Interviewer: What is the target, and where does the binder sit?

Designer: It is the dihydrolipoamide succinyltransferase component (E2) from Gammaproteobacteria, possibly a single domain of it. The binder, an antibody Fv, is modelled against a patch of strands and loops. All structures and binding effects here come from evaluating computed interfaces, not from measurement.

Interviewer: The target sequence is: MSSVDILVPDLPESVADATVATWHKKPGDAVVRDEVLVEIETDKVVLEVPASADGILDAVLEDEGTTVTSRQILGRPA

The starting heavy and light chains are: VH: QVQLVQSGAEVKKPGASVKVSCKAFGYTFTYHVIHWVRQAPGQGLEWVGWIWPKRDKTKYAQKFQGRVTMTRDTSISTAYMELSRLRSDDTAVYYCARKSSIPGSIAFDVWGQGTMVTVSS VL: DIQMTQSPSSVSASVGDRVTIACRASQDIDNRLNWYQQRPGKAPQLLIYAASNLQSGVPSRFSGSGSGTDFTLTINSLQPEDFATYYCQQEYSSPATFGGGTKLEIK

Backbone model:
Amino acid sequence: MSSVDILVPDLPESVADATVATWHKKPGDAVVRDEVLVEIETDKVVLEVPASADGILDAVLEDEGTTVTSRQILGRPA
Amino acid sequence: QVQLVQSGAEVKKPGASVKVSCKAFGYTFTYHVIHWVRQAPGQGLEWVGWIWPKRDKTKYAQKFQGRVTMTRDTSISTAYMELSRLRSDDTAVYYCARKSSIPGSIAFDVWGQGTMVTVSS
Amino acid sequence: DIQMTQSPSSVSASVGDRVTIACRASQDIDNRLNWYQQRPGKAPQLLIYAASNLQSGVPSRFSGSGSGTDFTLTINSLQPEDFATYYCQQEYSSPATFGGGTKLEIK
Repeated sequence: MSSVDILVPDLPESVADATVATWHKKPGDAVVRDEVLVEIETDKVVLEVPASADGILDAVLEDEGTTVTSRQILGRPA
Repeated sequence: QVQLVQSGAEVKKPGASVKVSCKAFGYTFTYHVIHWVRQAPGQGLEWVGWIWPKRDKTKYAQKFQGRVTMTRDTSISTAYMELSRLRSDDTAVYYCARKSSIPGSIAFDVWGQGTMVTVSS
Repeated sequence: DIQMTQSPSSVSASVGDRVTIACRASQDIDNRLNWYQQRPGKAPQLLIYAASNLQSGVPSRFSGSGSGTDFTLTINSLQPEDFATYYCQQEYSSPATFGGGTKLEIK
């Protein structure tokens, strides 16, 4: 079963970066496809990042409060 | 110029509490996480926790859970760390440090000057 | 918690020497390792972030390398201001943990 990294979505051109606002899961937790894993905050909106597949969250690479940009890896599935 | 300025040295008796302040200058206080790190005399660095002023979120090292409270006052760009039920082994210099805003980096790029807290009977 | 082990705990060297300092993580932390310099009586200062990136204003005689579990800080051609204590720090997971430090002393 292949794993897919959890990524910051493409941000609008007018938004240079974002901040990790809330992780709803921690390493070791089971995740279900389409379940919101993490919320990313810009100066305009909060974006939700869902799981692309069922699995286990192995690592959180960008903790809450961390500045992130488009397509940055936020976490890894097991 | 970006800097963090901490409150002055404190001398406390065992069982007391101490509240250290950390005032930010030269950047938007609410958008950067503030970490607290302590250093006992002649010892290494020990992470205490962090506060994210914008969302008033905190995370504490397990060792300090239940004894430490981190707060902030955004109107004066100041973070606080309060440590209760002090023991002699809490004697240390307490630093506040700002988390870097470089994407993919959570290094502490700006440090306060440190606040010596001495706990003695 | 991820434990960080630094070696040596201290080293004596002369101005002009090349010194290497090692840091080992208890698990794979990718490149999520920072290095700090602390001069006596001063707060730590960031030298290197993400294993190998020099912080702005840090002299090029400092370099960092490594990934996974084994990391190295190298100081080429030591200067008098380099005699300090050096700490590594992992930022792969909370709690962010530091190595025990390496004290670099003048011989």

Numbering runs sequentially along each chain, without an antibody scheme. Heavy Ser101, in CDR-H3, just grazes target Thr67. Is Ser101→Glu favourable for binding?

Designer: No, it is predicted to be unfavourable compared with the start, which remains the current lead. The variant has no reliable pose, so I can only infer that a negative charge is unwelcome near this acidic site.

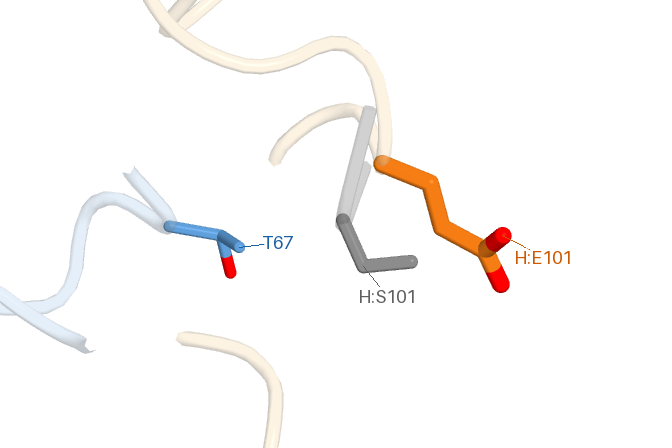
Heavy Ser101→Glu beside target Thr67, with the old side chain gray, the new one orange and target residues blue. The close-ups each come from a single predicted structure, whose polar contacts are dashed; some don't hold up in repeat predictions, and the text doesn't count them.

Interviewer: Heavy Trp52, in CDR-H2, lies against target Thr19, Val20, Ala21 and Gly65. What is Trp52→Arg likely to do to binding?

Designer: Likely diminish it. No dependable pose emerges. Arginine is long, but presumably cannot cover these small residues as a broad, flat indole does.

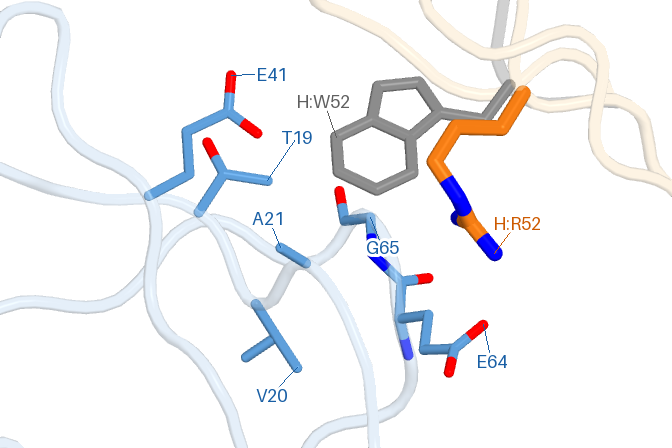
Heavy Trp52→Arg laid onto the earlier pose, with target Thr19, Val20, Ala21 and Gly65.

Interviewer: How is binding affected if that same ring gives way to glutamine, in heavy Trp52→Gln?

Designer: Negatively, according to the prediction, and the placement is uncertain. Glutamine offers hydrogen bonds, but probably too little surface to replace the ring.

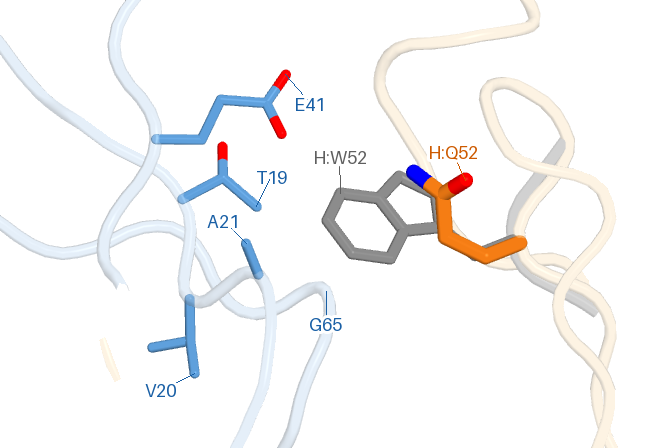
Heavy Trp52→Gln laid onto the earlier pose, with target Thr19, Val20, Ala21 and Gly65.

Interviewer: Heavy Pro103, in CDR-H3, rests on target Thr69. Would Pro103→Ser be worth keeping?

Designer: No, predicted binding declines. The new contacts cannot be assigned with confidence. Proline both restrains the backbone and supplies a nonpolar ring, and serine may fall short in either role.

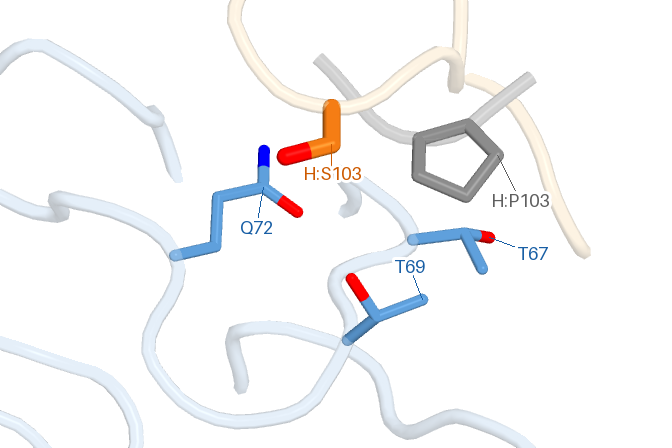
Heavy Pro103→Ser with target Thr67, Thr69 and Gln72.

Interviewer: Return to the tryptophan covering target Thr19 to Ala21 and Gly65, and evaluate heavy Trp52→Val.

Designer: Predicted affinity decreases, with no settled pose. Charged, polar and small hydrophobic replacements all lose, which suggests that the ring's size and shape matter.

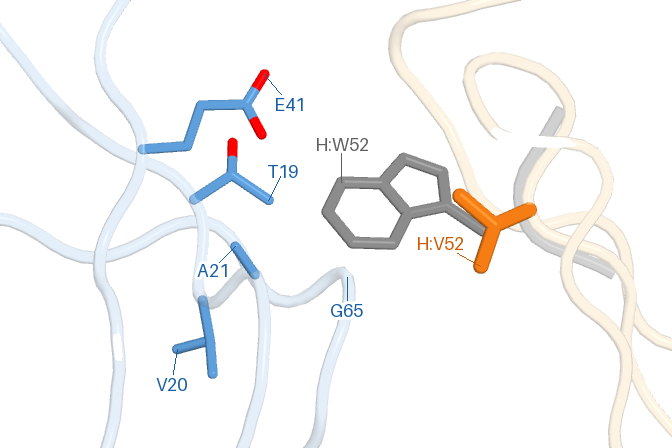
Heavy Trp52→Val laid onto the earlier pose, with target Thr19, Val20, Ala21 and Gly65.

Interviewer: Heavy Val33, in CDR-H1, sits against target Gly65. Is Val33→Ser a favourable change?

Designer: No, it is computed to be unfavourable, and the complex is poorly defined. Glycine leaves its backbone open to close packing, which valine's methyl groups probably provide better than a small, polar serine.

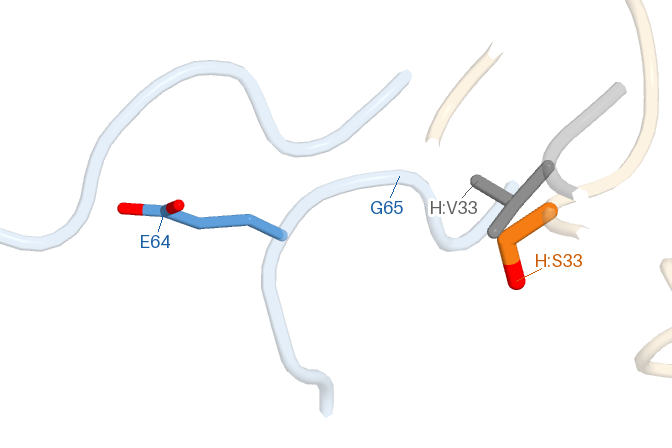
Heavy Val33→Ser with target Glu64 and Gly65.

Interviewer: Heavy Lys99, in CDR-H3, leans on target Thr66. What is Lys99→Arg likely to do?

Designer: Likely nothing, so the start remains the current lead. Arginine hydrogen-bonds to target Thr66 and the Glu64 backbone. Target Thr67 also gains packing from heavy Pro103 and a backbone-to-backbone hydrogen bond with heavy Gly104. These extra contacts don't explain the unchanged prediction.

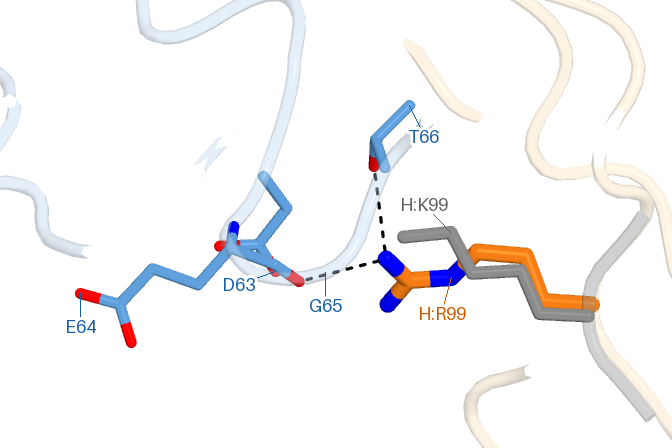
Heavy Lys99→Arg with target Asp63, Glu64, Gly65 and Thr66.

Interviewer: Heavy Trp50, in CDR-H2, presses against target Glu64. How is binding affected by Trp50→Arg?

Designer: Positively, by a large predicted margin, and this variant becomes the current lead. Arginine forms salt bridges with target Asp63 and Glu64. Heavy Pro103 picks up target Thr67, while packing is lost between heavy Arg55 and target Ala21, and between heavy Lys99 and target Thr66. The likely benefit is that a positive guanidinium complements neighbouring carboxylates whose charge the neutral indole cannot balance.

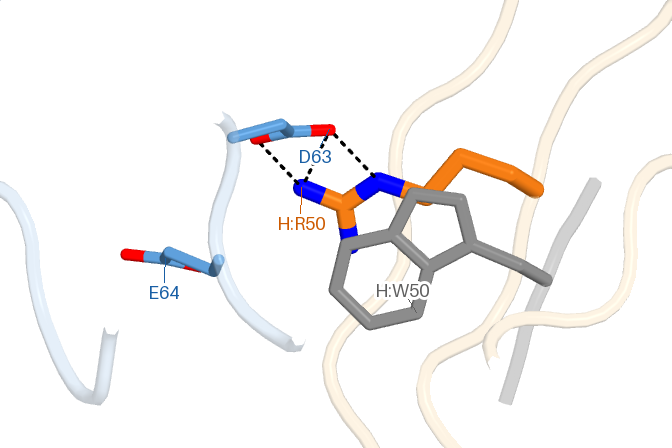
Heavy Trp50→Arg with target Asp63 and Glu64.

Interviewer: With heavy Arg50 in place, heavy Ser101 still only brushes target Thr67. Would Ser101→Thr be worth adopting?

Designer: Not especially; predicted binding hardly changes, and serine stays. Threonine makes the same faint contact, so its extra methyl seems to find little to do.

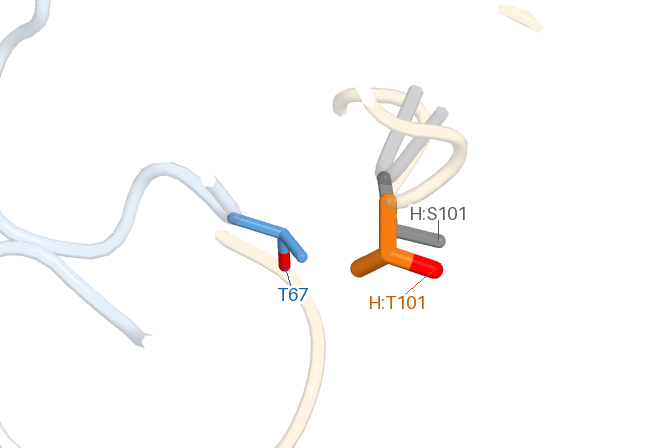
Heavy Ser101→Thr with target Thr67.

Interviewer: Evaluate heavy Ser101→Leu at that same marginal contact.

Designer: There is no discernible effect on predicted affinity, and it isn't kept. Leucine also just skims target Thr67. The position apparently tolerates bulk, which points to charge as glutamate's problem, although that comparison uses the starting design.

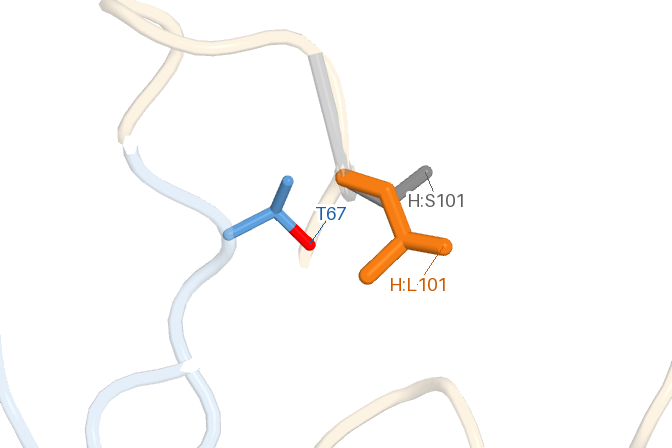
Heavy Ser101→Leu with target Thr67.

Interviewer: Heavy Arg50 pairs with target Asp63 and Glu64. Is Arg50→Tyr favourable?

Designer: No, the prediction is strongly unfavourable, and it gives no trustworthy pose. Tyrosine and tryptophan both trail arginine here, so this position probably needs positive charge more than aromatic surface.

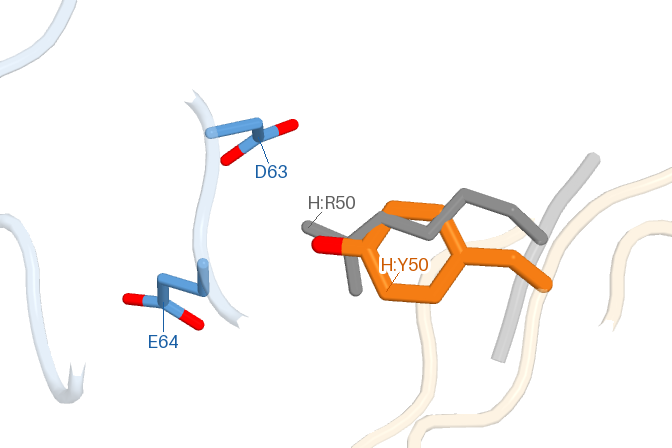
Heavy Arg50→Tyr with target Asp63 and Glu64.

Interviewer: In the current lead, heavy Pro103 contacts target Thr67 and Thr69. What is Pro103→Thr likely to do to binding?

Designer: Likely diminish it. In the model, threonine gives up both contacts for a glancing one with target Gln72, and heavy Lys99 loses a hydrogen bond to target Thr66. Together with the serine result, this suggests that proline holds the loop in a useful shape.

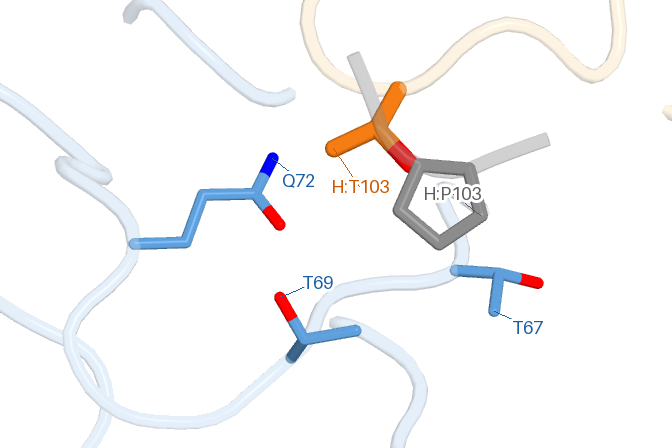
Heavy Pro103→Thr with target Thr67, Thr69 and Gln72.

Interviewer: Heavy Lys57, in CDR-H2, hydrogen-bonds to target Thr22 and the Ala21 backbone, and lies along target Glu64, forming a salt bridge. How does Lys57→Trp affect binding?

Designer: Very negatively in the prediction, with no convincing arrangement of the complex. Lysine's flexible chain delivers a small charged tip to several partners at once. A rigid, neutral indole probably cannot, and may also crowd them.

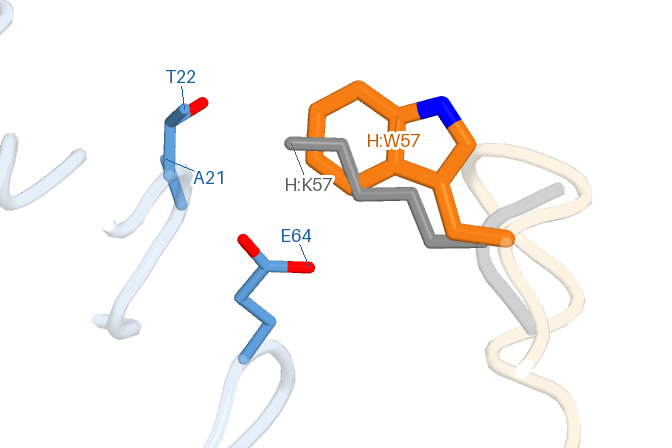
Heavy Lys57→Trp with target Ala21, Thr22 and Glu64.

Interviewer: Heavy Tyr31, in CDR-H1, has no consistent contact with the target. Would Tyr31→Lys be worth keeping?

Designer: Yes, predicted binding improves, and it joins heavy Arg50 in the current lead. Lysine makes a salt bridge with target Asp17, in a loop. Meanwhile, heavy Lys99 trades its hydrogen bond to target Thr66 for packing. The gain plausibly comes from giving an idle position a charged partner.

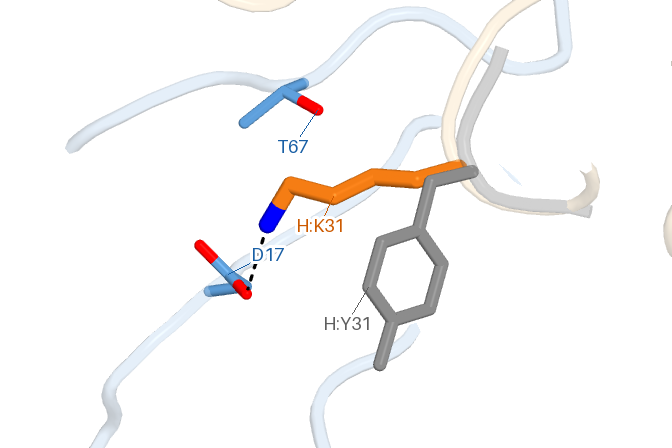
Heavy Tyr31→Lys with target Asp17 and Thr67.

Interviewer: Heavy Ile106, in CDR-H3, scarcely reaches target Glu62. Evaluate Ile106→Asn.

Designer: Predicted affinity increases, so the current lead takes this mutation too. Asparagine hydrogen-bonds to target Glu62, and heavy Lys99 regains its hydrogen bond to target Thr66. An amide donor probably suits the carboxylate better than a hydrocarbon of similar length.

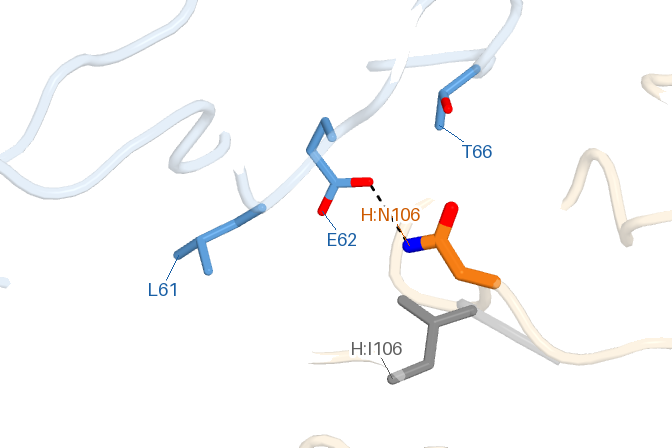
Heavy Ile106→Asn with target Leu61, Glu62 and Thr66.

Interviewer: Light Asp30, in CDR-L1, forms a salt bridge with target Arg76. Is Asp30→Pro favourable?

Designer: No, it is modelled as unfavourable. Proline makes no lasting contact with the target. Losing the charge pair is the simplest explanation, though proline could also strain the loop.

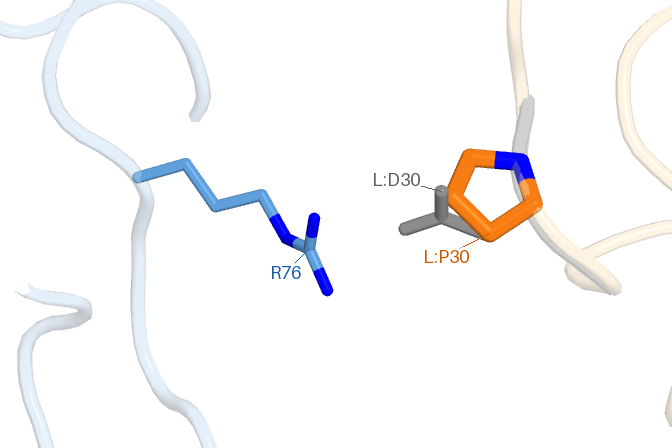
Light Asp30→Pro with target Arg76.

Interviewer: Light Arg32, in the same loop, rests against target Leu61, hydrogen-bonds to its backbone and forms a salt bridge with target Glu62. What is Arg32→Phe likely to do to binding?

Designer: It is expected to diminish it greatly. Phenylalanine keeps the packing against target Leu61 but makes neither polar interaction, and heavy Lys99 stops packing against target Thr66. Nonpolar contact alone seems insufficient here.

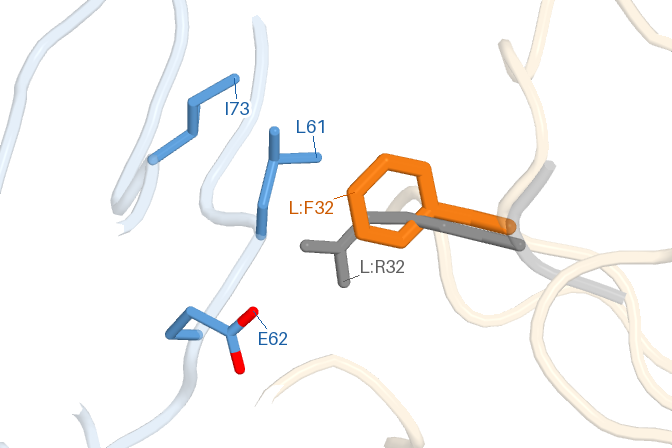
Light Arg32→Phe with target Leu61, Glu62 and Ile73.

Interviewer: Heavy Arg55, in CDR-H2, has a salt bridge to target Glu41. How is binding affected by Arg55→Asn?

Designer: Negatively, and the predicted loss is large. Asparagine, shorter and neutral, holds no stable contact with the target. Heavy Lys54 also pairs with target Glu41, but apparently does not make the arginine redundant.

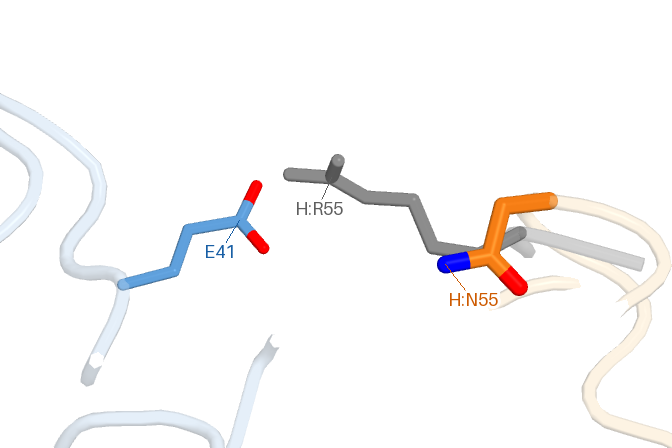
Heavy Arg55→Asn with target Glu41.

Interviewer: Which design ranks best overall?

Designer: The one carrying heavy Tyr31→Lys/Trp50→Arg/Ile106→Asn, with the light chain unchanged. It is predicted to bind far better than the start, and its interface is modelled with confidence.

Its sequences are: VH: QVQLVQSGAEVKKPGASVKVSCKAFGYTFTKHVIHWVRQAPGQGLEWVGRIWPKRDKTKYAQKFQGRVTMTRDTSISTAYMELSRLRSDDTAVYYCARKSSIPGSNAFDVWGQGTMVTVSS VL: DIQMTQSPSSVSASVGDRVTIACRASQDIDNRLNWYQQRPGKAPQLLIYAASNLQSGVPSRFSGSGSGTDFTLTINSLQPEDFATYYCQQEYSSPATFGGGTKLEIK

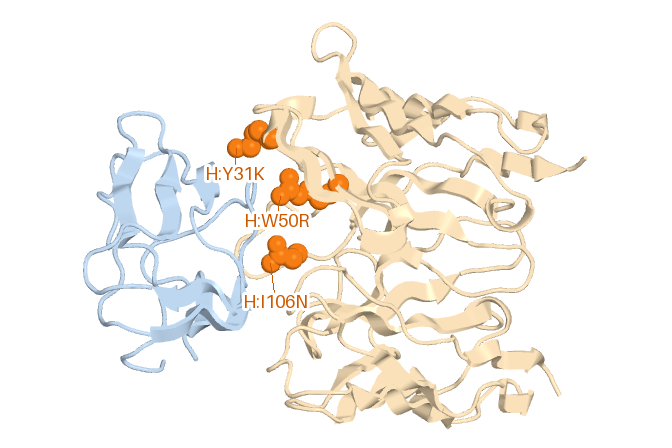
The whole final complex, with the target pale blue, the binder pale orange and the side chains that differ from the start as orange spheres.

Interviewer: What does this target want from a binder?

Designer: The predictions favour positive side chains within reach of its acids. Heavy Arg50, the largest computed gain, meets target Asp63 and Glu64, supported by heavy Lys57 and Lys59. Heavy Lys54 and Arg55 meet target Glu41, heavy Lys31 meets target Asp17, and light Arg32 meets target Glu62, which also accepts a hydrogen bond from heavy Asn106. The charges reverse at target Arg76, where light Asp30 is preferred.

For packing, they favour a broad aromatic ring at heavy 52, a compact hydrophobic side chain at heavy 33 and proline at heavy 103. Light Tyr92 covers target Ala59 and Leu61, though its role, like those of heavy Lys54 and Lys59, rests on modelled contacts alone.

Heavy 101 accepts serine, threonine or leucine, but glutamate is best avoided there. Above all, the predictions argue against trading the salt bridges of heavy Arg50, Arg55 and Lys57 or light Arg32 for neutral side chains.